Tuning a minibinder against GlcG protein

The surface of GlcG protein covered by this 65-residue minibinder centres on an extended loop with exposed backbone. Helices and neighbouring loops surround it with a mixture of hydrophobic, polar and charged side chains.

Target sequence: MEPPLMFSKPSRLFIVVAAFFTAHAAAQSPASAPIPEQLPYDIPYGAPITLAQARTAITAAEAEARRRNWKYAIVVVDSGGNLVSCDKMDGTQLASTEIAEAKARASVRFRRQTKDMQNAINNGATGNLSIPGILAGEGGIPIVVGGQLIGAIGTSGGAGVQDSVIAAAGAAAIR

Starting binder: SLSKAEKVRLILEMFANHPRVKSAKILNPDAEGGEPPVLEYETQRGGIIMVELTDKRIEVLLKLQ

A model of the two together, with the target as the first chain:
Amino acid sequence: MEPPLMFSKPSRLFIVVAAFFTAHAAAQSPASAPIPEQLPYDIPYGAPITLAQARTAITAAEAEARRRNWKYAIVVVDSGGNLVSCDKMDGTQLASTEIAEAKARASVRFRRQTKDMQNAINNGATGNLSIPGILAGEGGIPIVVGGQLIGAIGTSGGAGVQDSVIAAAGAAAIR
Amino acid sequence: SLSKAEKVRLILEMFANHPRVKSAKILNPDAEGGEPPVLEYETQRGGIIMVELTDKRIEVLLKLQ
């Protein structure tokens, strides 16, 4: 018969469950660092990015992808997480649009790069696996103008580091 | 030694059978060209979480068993 009653076939699921839903799971830093004096990721939300700004960011990201002969889905959301613009370059795989949109939304909601979410999990903050809206993967970057978060860009089409290159090119175009 | 596909299947099973997970699936399961497969799961409370299954994240998730 299946060994453990608490977790039918995968007894290891209980271990993941305990880490997954512990009292410290939400937003816990991976290191037992001293209490910081300042809140992390404390960029105020601003007015929503305009369509013209979103198009500028996407154009820059696409130019970077074309220069490298890469194909990408590129999404910009506003400061409320609403879709503003999406380009899917020809030949980009179909899943990339959904993934890019999720990266943009995660980035604006948590006011950080999705790479930071990935790195926290890699470094032991596995309680983050239970926080809705998290995306552990590179390619989501907040767009900050005048010290205010006006939106985010999300990209999908390659390896994580490639996704970050394209997202950074887009985000850097907005000043 | 398990293949990457077998490891991804184990991770999917782990999350799909979790009592606090409503549903789970893999986006882009046969990815090539460096794109990782993506684990997508919905919690019982209705939230969506996504994890790109790079070799490092596969390693991290399997160690939690």
């Amino acid at each position: 018969m299946e060994p453990p009653l608490m977790f039918s076939k995968p007894s290891r699921l209980f271990i993941v469950v305990a880490a997954f839903f512990t009292a410290h799971a939400a937003a816990q830093s991976p290191a037992s660092a001293p209490i910081p004096e300042q809140l992390p990721y404390d960029i105020p939300y601003g007015a929503p990015i305009t369509l013209a700004q979103a198009r500028t960011a996407i154009t820059a990201a696409e130019a970077e992808a074309r220069r490298r002969n890469w194909k990408y889905a590129i999404v910009v959301v506003d400061s409320g997480g609403n879709l503003v613009s999406c380009d899917k370059m020809d030949g980009t795989q179909l899943a990339s649009t959904e993934i890019a949109e999720a990266k943009a939304r995660a980035s604006v909601r948590f006011r950080r790069q999705t790479k930071d979410m990935q790195n926290a999990i890699n470094n032991g903050a596995t309680g983050n696996l239970s926080i809705p809206g998290i995306l552990a993967g590179e390619g989501g970057i907040p767009i900050v103008v005048g010290g205010q978060l006006i939106g985010a860009i999300g990209t999908s089409g390659g390896a994580g580091v490639q996704d970050s290159v394209i997202a950074a090119a887009g985000a850097a175009a907005i000043r | 030694s398990l293949s990457k596909a077998e490891k991804v299947r184990l991770i999917l099973e782990m999350f799909a059978n979790h009592p606090r997970v409503k549903s789970a699936k893999i986006l882009n399961p046969d990815a090539e060209g460096g794109e990782p497969p993506v684990l997508e799961y919905e919690t019982q409370r209705g939230g969506i979480i996504m994890v790109e299954l790079t070799d490092k994240r596969i390693e991290v998730l399997l160690k939690l068993q």

Binding was never measured, and all structures and outcomes here are computational predictions. Each variant was built on the reference, meaning the best design up to that point, and compared with it. Mutated residues always belong to the binder, and their contact partners to the target.

1. The first variant combined A5K, in the first helix, with the loop mutations H18N and G33N. Only His18 had steady partners, the target's Val17, Phe20 and Phe21. The binder's predicted hold tightened, and this variant became the reference. Lys5 and Asn18 made no lasting contact and Asn33 merely grazed Gln162, so the contacts did not explain the gain.

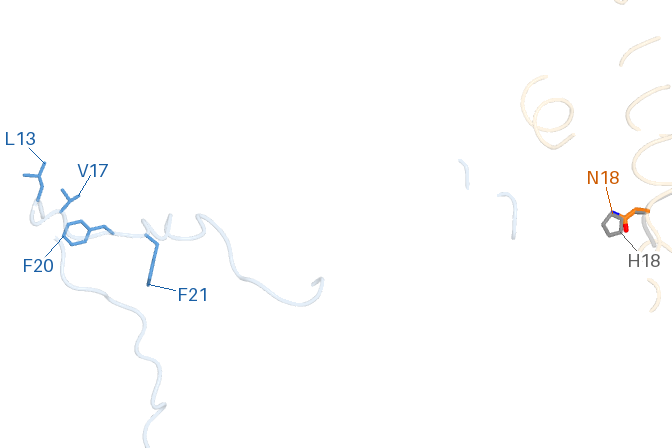
H18N near target Val17, Phe20 and Phe21, with the old side chain gray, the new one orange and target residues blue. Here and below, any dashes link polar atoms that lie close in one sampled model; the discussion ignores those that don't recur across predictions.

2. N28M, A31F and E35P altered one binder loop. Asn28 and Glu35 had hydrogen-bonded to target Gln93, which Ala31 brushed, and Glu35 also lay against Gly157 and Gly158. Predicted affinity fell, and the reference was kept. The binder shifted, with Met28 against Gln93, Ala95 and Ile99, Pro35 beside the old partners of Glu35, and Phe31 free of the target. Losing both hydrogen bonds may have outweighed the new packing.

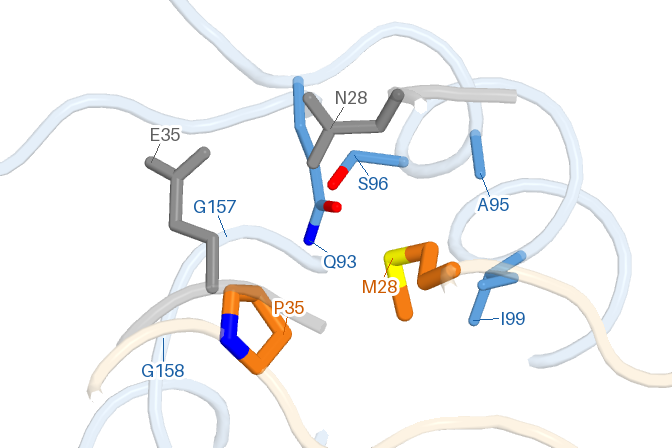
E35P and N28M beside target Gln93, Ala95, Ile99, Gly157 and Gly158.

3. A31I came with I49R in the third strand and L61Y in the second helix. Ala31 had skimmed target Gln93, Ile49 had rested on Ser130, Ile131 and Pro132, and Leu61 on Leu129. The variant was predicted to perform far worse than the reference and was dropped. It could not be placed reliably on the target. A charge and a larger ring may have disrupted this mostly nonpolar patch, though neither was tested alone.

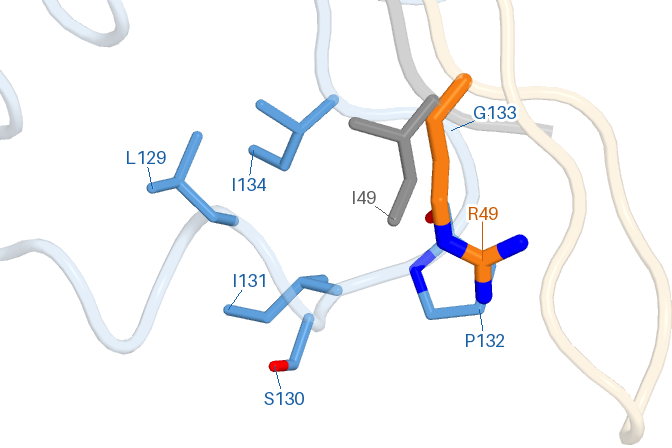
I49R overlaid on the reference pose, near target Ser130, Ile131 and Pro132.

4. A16S changed a first-helix residue with no steady partner, while E40K replaced a second-strand glutamate lying close to target Glu98. With these mutations the modelled hold tightened, and both were carried forward. Lys40 formed a salt bridge with Glu98, and Ser16 stayed out of contact. Binder Glu35 also gained a hydrogen bond to Ser96, and binder Met50 met Glu98. Turning repulsion into attraction was the likeliest source of the gain.

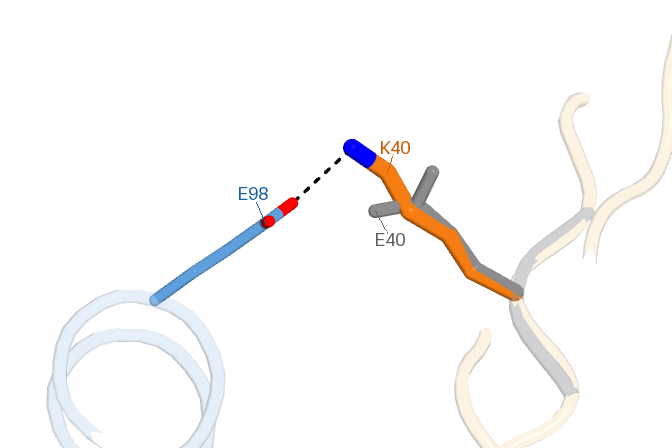
E40K beside target Glu98, with the old binder overlaid on the new pose.

5. E35D shortened the loop glutamate that had hydrogen-bonded to target Ser96 and Ser156, and V51I enlarged a third-strand valine resting on Ala136. Computed affinity fell, so neither was kept. Asp35 bonded to Gln93 instead and lost touch with Gly157, while Ile51 reached Leu129 as well as Ala136. Either shorter reach in the loop or extra bulk on the strand could have been responsible.

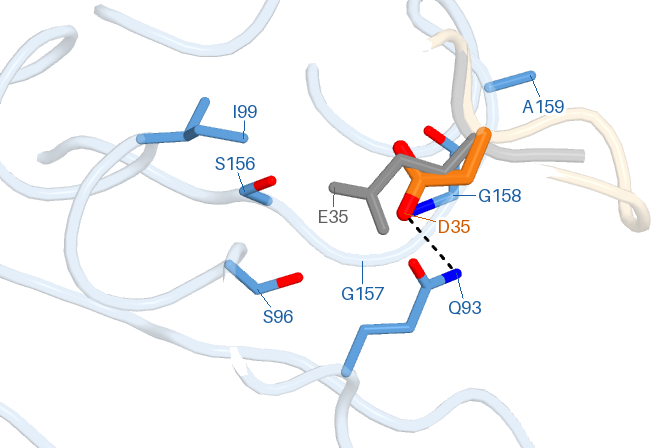
E35D among target Gln93, Ser96, Ser156, Gly157 and Gly158.

6. L64A trimmed a second-helix leucine that had leaned on target Phe7 and Thr126. In the prediction, this variant performed worse than the reference, and the leucine stayed. Ala64 had no steady partner, and a new contact between binder Leu27 and target Glu98 did not compensate. A lone methyl group was probably too short to reach the target from this helix.

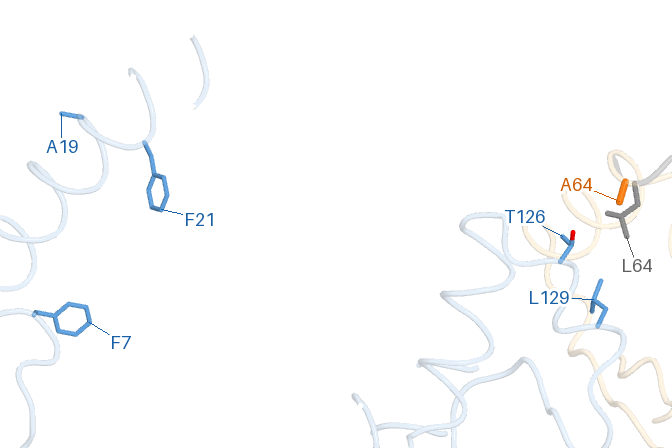
L64A near target Phe7, Thr126 and Leu129.

7. R20K and E35M, both in loops, accompanied Y41Q in the second strand. Arg20 had touched target Pro3, Glu35 had bonded to Ser96 and Ser156, and Tyr41 had met Leu5 while hydrogen-bonding to the Leu129 backbone. The predicted hold loosened sharply, and the reference stood. No dependable binding arrangement emerged. Glutamine lacks tyrosine's ring and reach, a plausible cause that could not be separated from the other mutations.

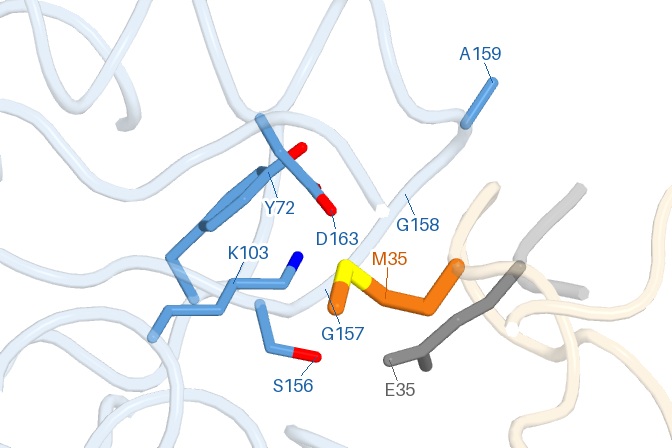
E35M overlaid on the reference pose, near target Ser156, Gly157 and Gly158.

8. M50R changed the middle of the third strand. Met50 had nestled against target Glu98, Ala102 and Leu135, its backbone hydrogen-bonded to those of Ile134 and Ala136. Predicted affinity fell steeply, and the mutation was discarded. The binder had no reliable placement. Despite the nearby Glu98, arginine probably paid too much to shed water in this partly hydrophobic site.

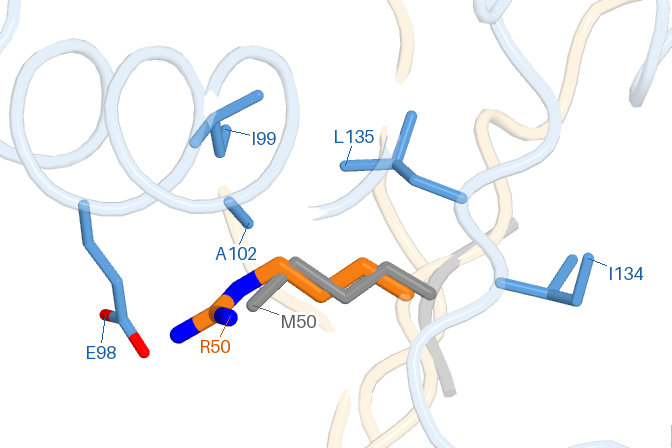
M50R overlaid on the reference pose, among target Glu98, Ala102 and Leu135.

9. R57M replaced a second-helix arginine that had lain against target Gln118 and hydrogen-bonded to it. The variant was predicted to perform better and became the reference. Met57 settled on Ile121 and binder Val60 met Asn122, although binder Glu35 lost its bond to Ser96. Covering a hydrophobic isoleucine was apparently worth more than a polar contact for which water could compete.

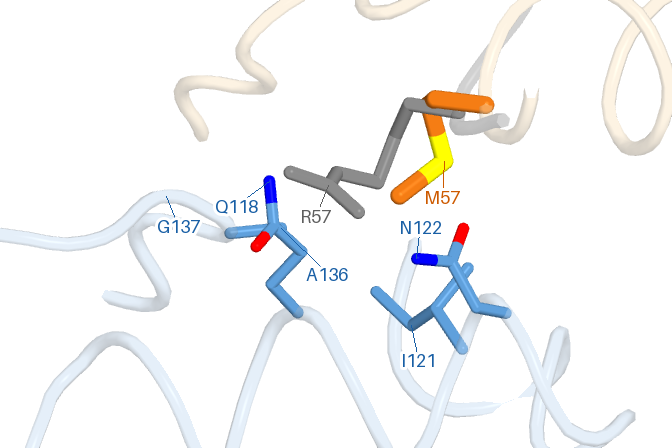
R57M beside target Gln118, Ile121 and Asn122.

10. I48F put an aromatic ring on the third strand, where Ile48 had paired backbone to backbone with target Gly133. The computed hold was essentially unchanged, and the reference remained. The binder shifted, but Phe48 kept the same hydrogen bond. Because this contact used the main chain, the choice between these side chains probably mattered little.

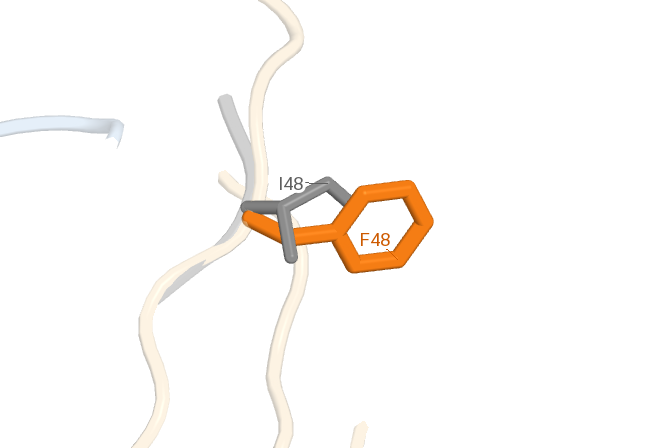
I48F, with no target residue near enough to be drawn.

11. L10E, K40R and K56M were made together. Leu10, in the first helix, had no steady partner, Lys40 had paired with target Glu98, and Lys56, in the second helix, had rested on Asn122. Predicted affinity stayed level, and none was adopted. Glu10 remained out of contact, while Arg40 kept the salt bridge and Met56 the packing, suggesting that both could fill the old roles. Binder Glu35 regained its Ser96 bond but approached the similarly charged Asp163.

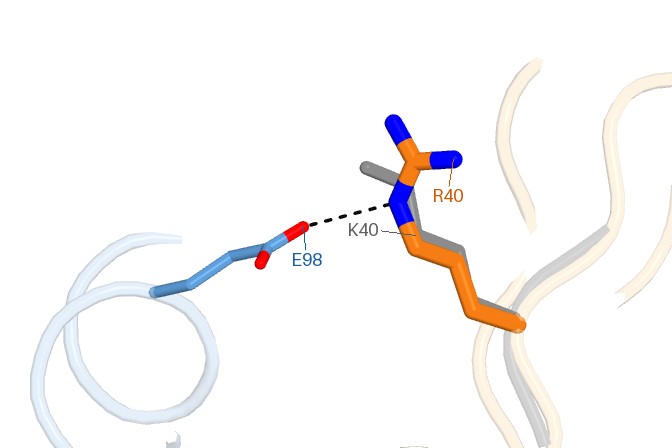
K40R beside target Glu98.

12. N18T changed a loop residue without steady contacts, and M50Y replaced the methionine lying against target Glu98, Ala102 and Leu135. As modelled, the variant performed on par with the reference, which was retained. Thr18 just brushed Phe21. Tyr50 preserved the packing and backbone bonds and added a hydrogen bond to Glu98. This suggested that arginine's difficulty here had been charge more than size.

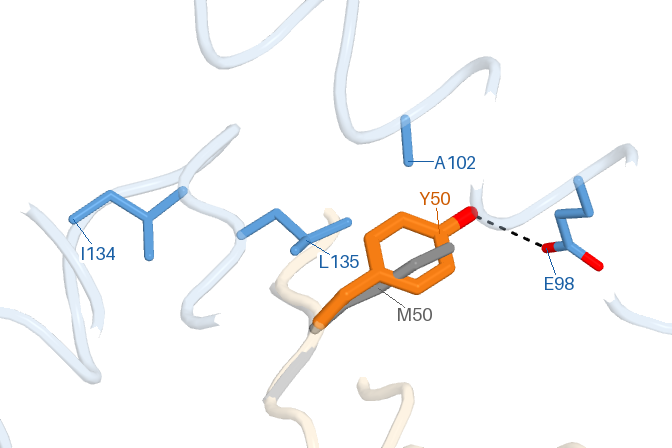
M50Y among target Glu98, Ala102, Ile134 and Leu135.

13. N17T altered a first-helix asparagine that had no lasting contact with the target. The predicted hold was about the same, and the mutation was set aside. Thr17 also lacked a partner, which likely explained the indifference. A new contact between binder Gln65 and target Lys9 brought no evident benefit.

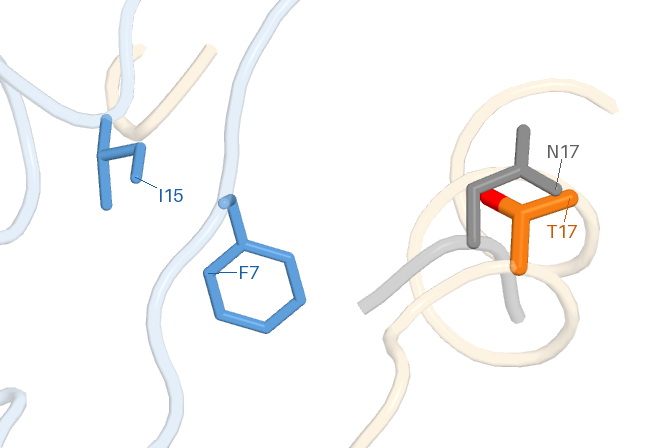
N17T with target Phe7 and Ile15.

14. G47L, I48L and E52D all lay in the third strand. Gly47 had grazed target Pro132, and Ile48 had bonded to the Gly133 backbone. Glu52 had formed a salt bridge with Lys103, paired with the Ala136 backbone and touched Gly137, close to the acidic Asp163. Computed affinity fell sharply, leaving the reference in place. The binder shifted, Leu47 pressed against Pro132, and Asp52 lost the salt bridge, though the backbone bonds survived. Crowding where glycine had been, or the lost charge pair, might have contributed.

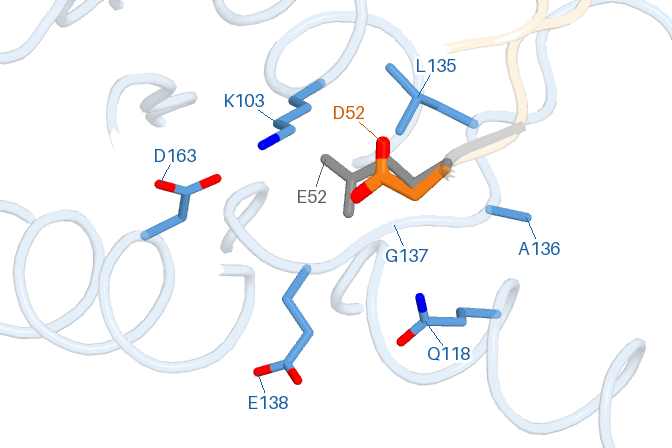
E52D near target Lys103, Ala136, Gly137 and Asp163.

15. E52D was then made alone, shortening the glutamate that had paired with target Lys103. This variant was predicted to perform on par with the reference and was not kept. Asp52 retained Ala136 and Gly137, and binder Ile49 gained contact with Ile134. The salt bridge vanished, but so did the close approach to Asp163, perhaps an even trade. The previous loss therefore seemed to require G47L, I48L or both.

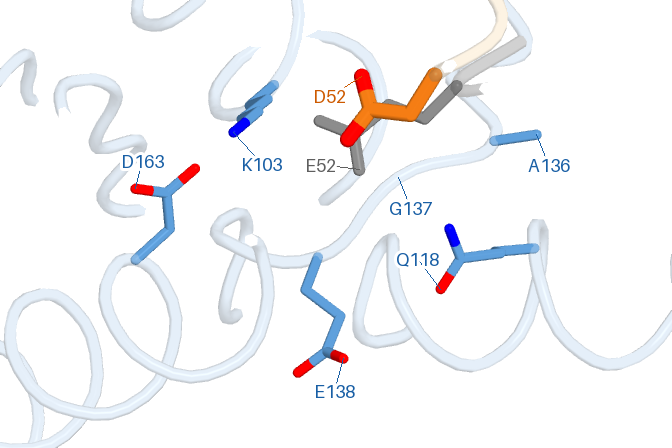
E52D as a single mutation, with target Lys103, Gly137 and Asp163.

16. N18H restored the original loop histidine where Asn18 had no steady partner. The modelled hold was essentially unchanged, and Asn18 stayed. His18 did not recover its early contacts, although binder Leu64 picked up target Phe21. Position 18 thus appeared to matter little in this reference.

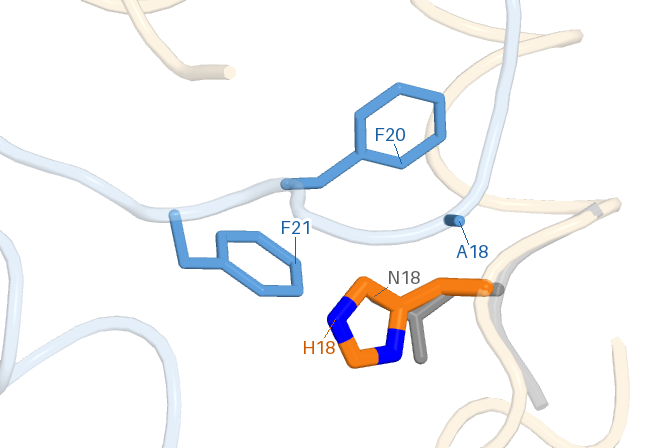
N18H near target Ala18, Phe20 and Phe21, with the old binder overlaid on the new pose.

17. E35A was paired with L64I. In this reference, Glu35 had bonded to target Gln93 and lain along Gly157 and Gly158, while Leu64 touched Thr126. Predicted affinity stayed level, and the reference was unchanged. Ala35 kept only Gly158, and Ile64 still reached Thr126. The glutamate's hydrogen bond looked dispensable, cautioning against blaming earlier losses on position 35 alone.

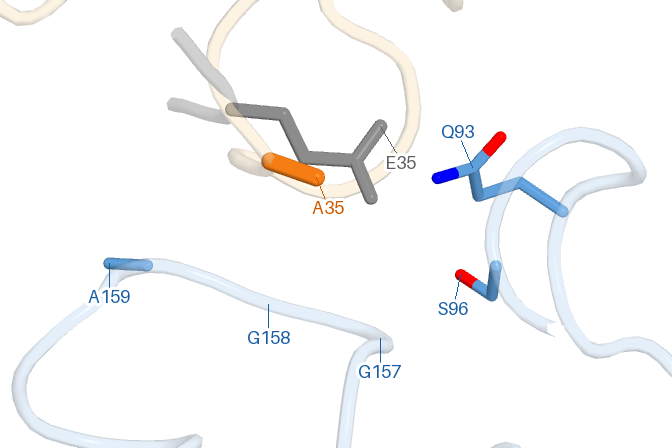
E35A near target Gln93, Gly157 and Gly158.

18. M14Q, in the first helix, accompanied K40D and E52H. Met14 had no steady contact in the reference, whereas Lys40 and Glu52 had formed salt bridges with target Glu98 and Lys103, respectively. The variant was predicted to perform worse and was dropped. The binder shifted and both bridges disappeared. Gln14 stayed free, His52 kept Ala136 and Gly137, and Asp40 sat near Glu98. Since the Lys103 bridge had been expendable before, renewed repulsion at position 40 was the likelier cause.

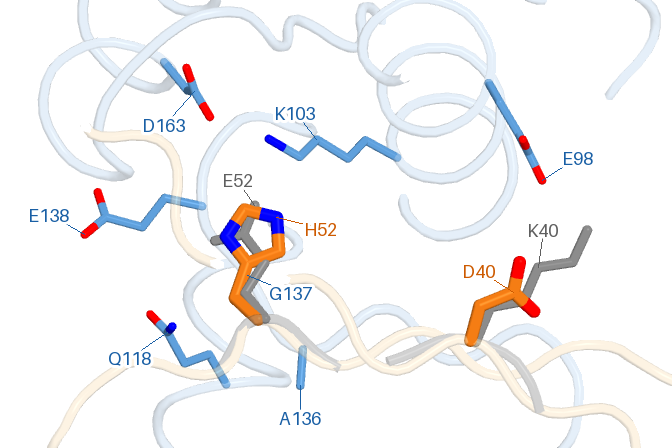
E52H and K40D with target Glu98, Lys103, Ala136 and Gly137.

19. L10E in the first helix joined R20K and R45A in loops. None of the old residues had a steady target partner in the reference. The predicted hold was about the same, and the mutations were not adopted. The binder shifted, but the new side chains also stayed out of contact, consistent with positions outside the interface.

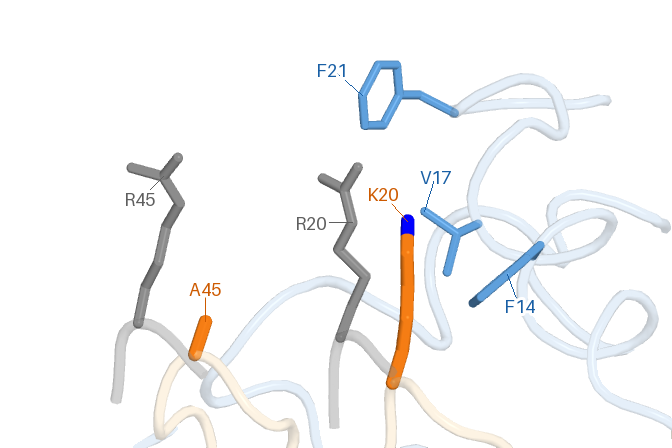
R20K and R45A with target Phe14, Val17 and Phe21.

The best design was variant 9, carrying A5K, A16S, H18N, G33N, E40K and R57M. It was predicted to bind far better than the starting design, and its interface was modelled with confidence.

Final binder: SLSKKEKVRLILEMFSNNPRVKSAKILNPDAENGEPPVLKYETQRGGIIMVELTDKMIEVLLKLQ

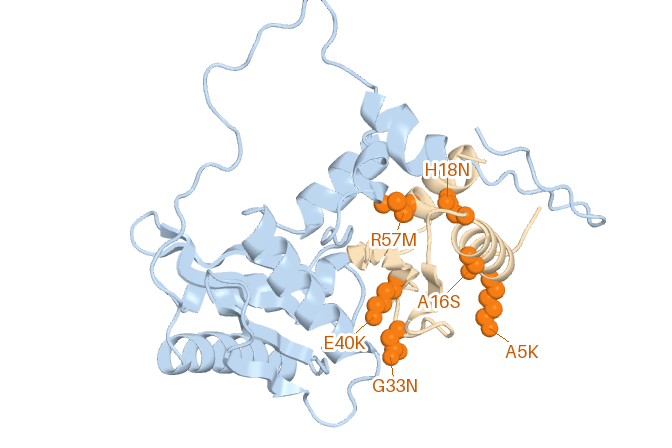
The final complex, with the target pale blue, the binder pale orange and side chains that differ from the start as orange spheres.

The predictions favored a binder whose third strand paired, through positions 48, 50 and 52, with the backbone of target Gly133, Ile134 and Ala136. Along that strand, position 50 suited a large uncharged residue, methionine or tyrosine, and position 52 accepted either acid. Binder Ile49, Tyr41 and Leu61 covered the target loop from Leu129 to Pro132 and seemed worth preserving, although each was changed only alongside other mutations.

Around the strand, the predictions favored lysine or arginine at binder position 40 opposite target Glu98, methionine at 57 against Ile121, and leucine or isoleucine at 64 against Thr126. They argued against arginine at 50 and alanine at 64 and, less directly, against an acid at 40, a charge at 49 or bulk at 47.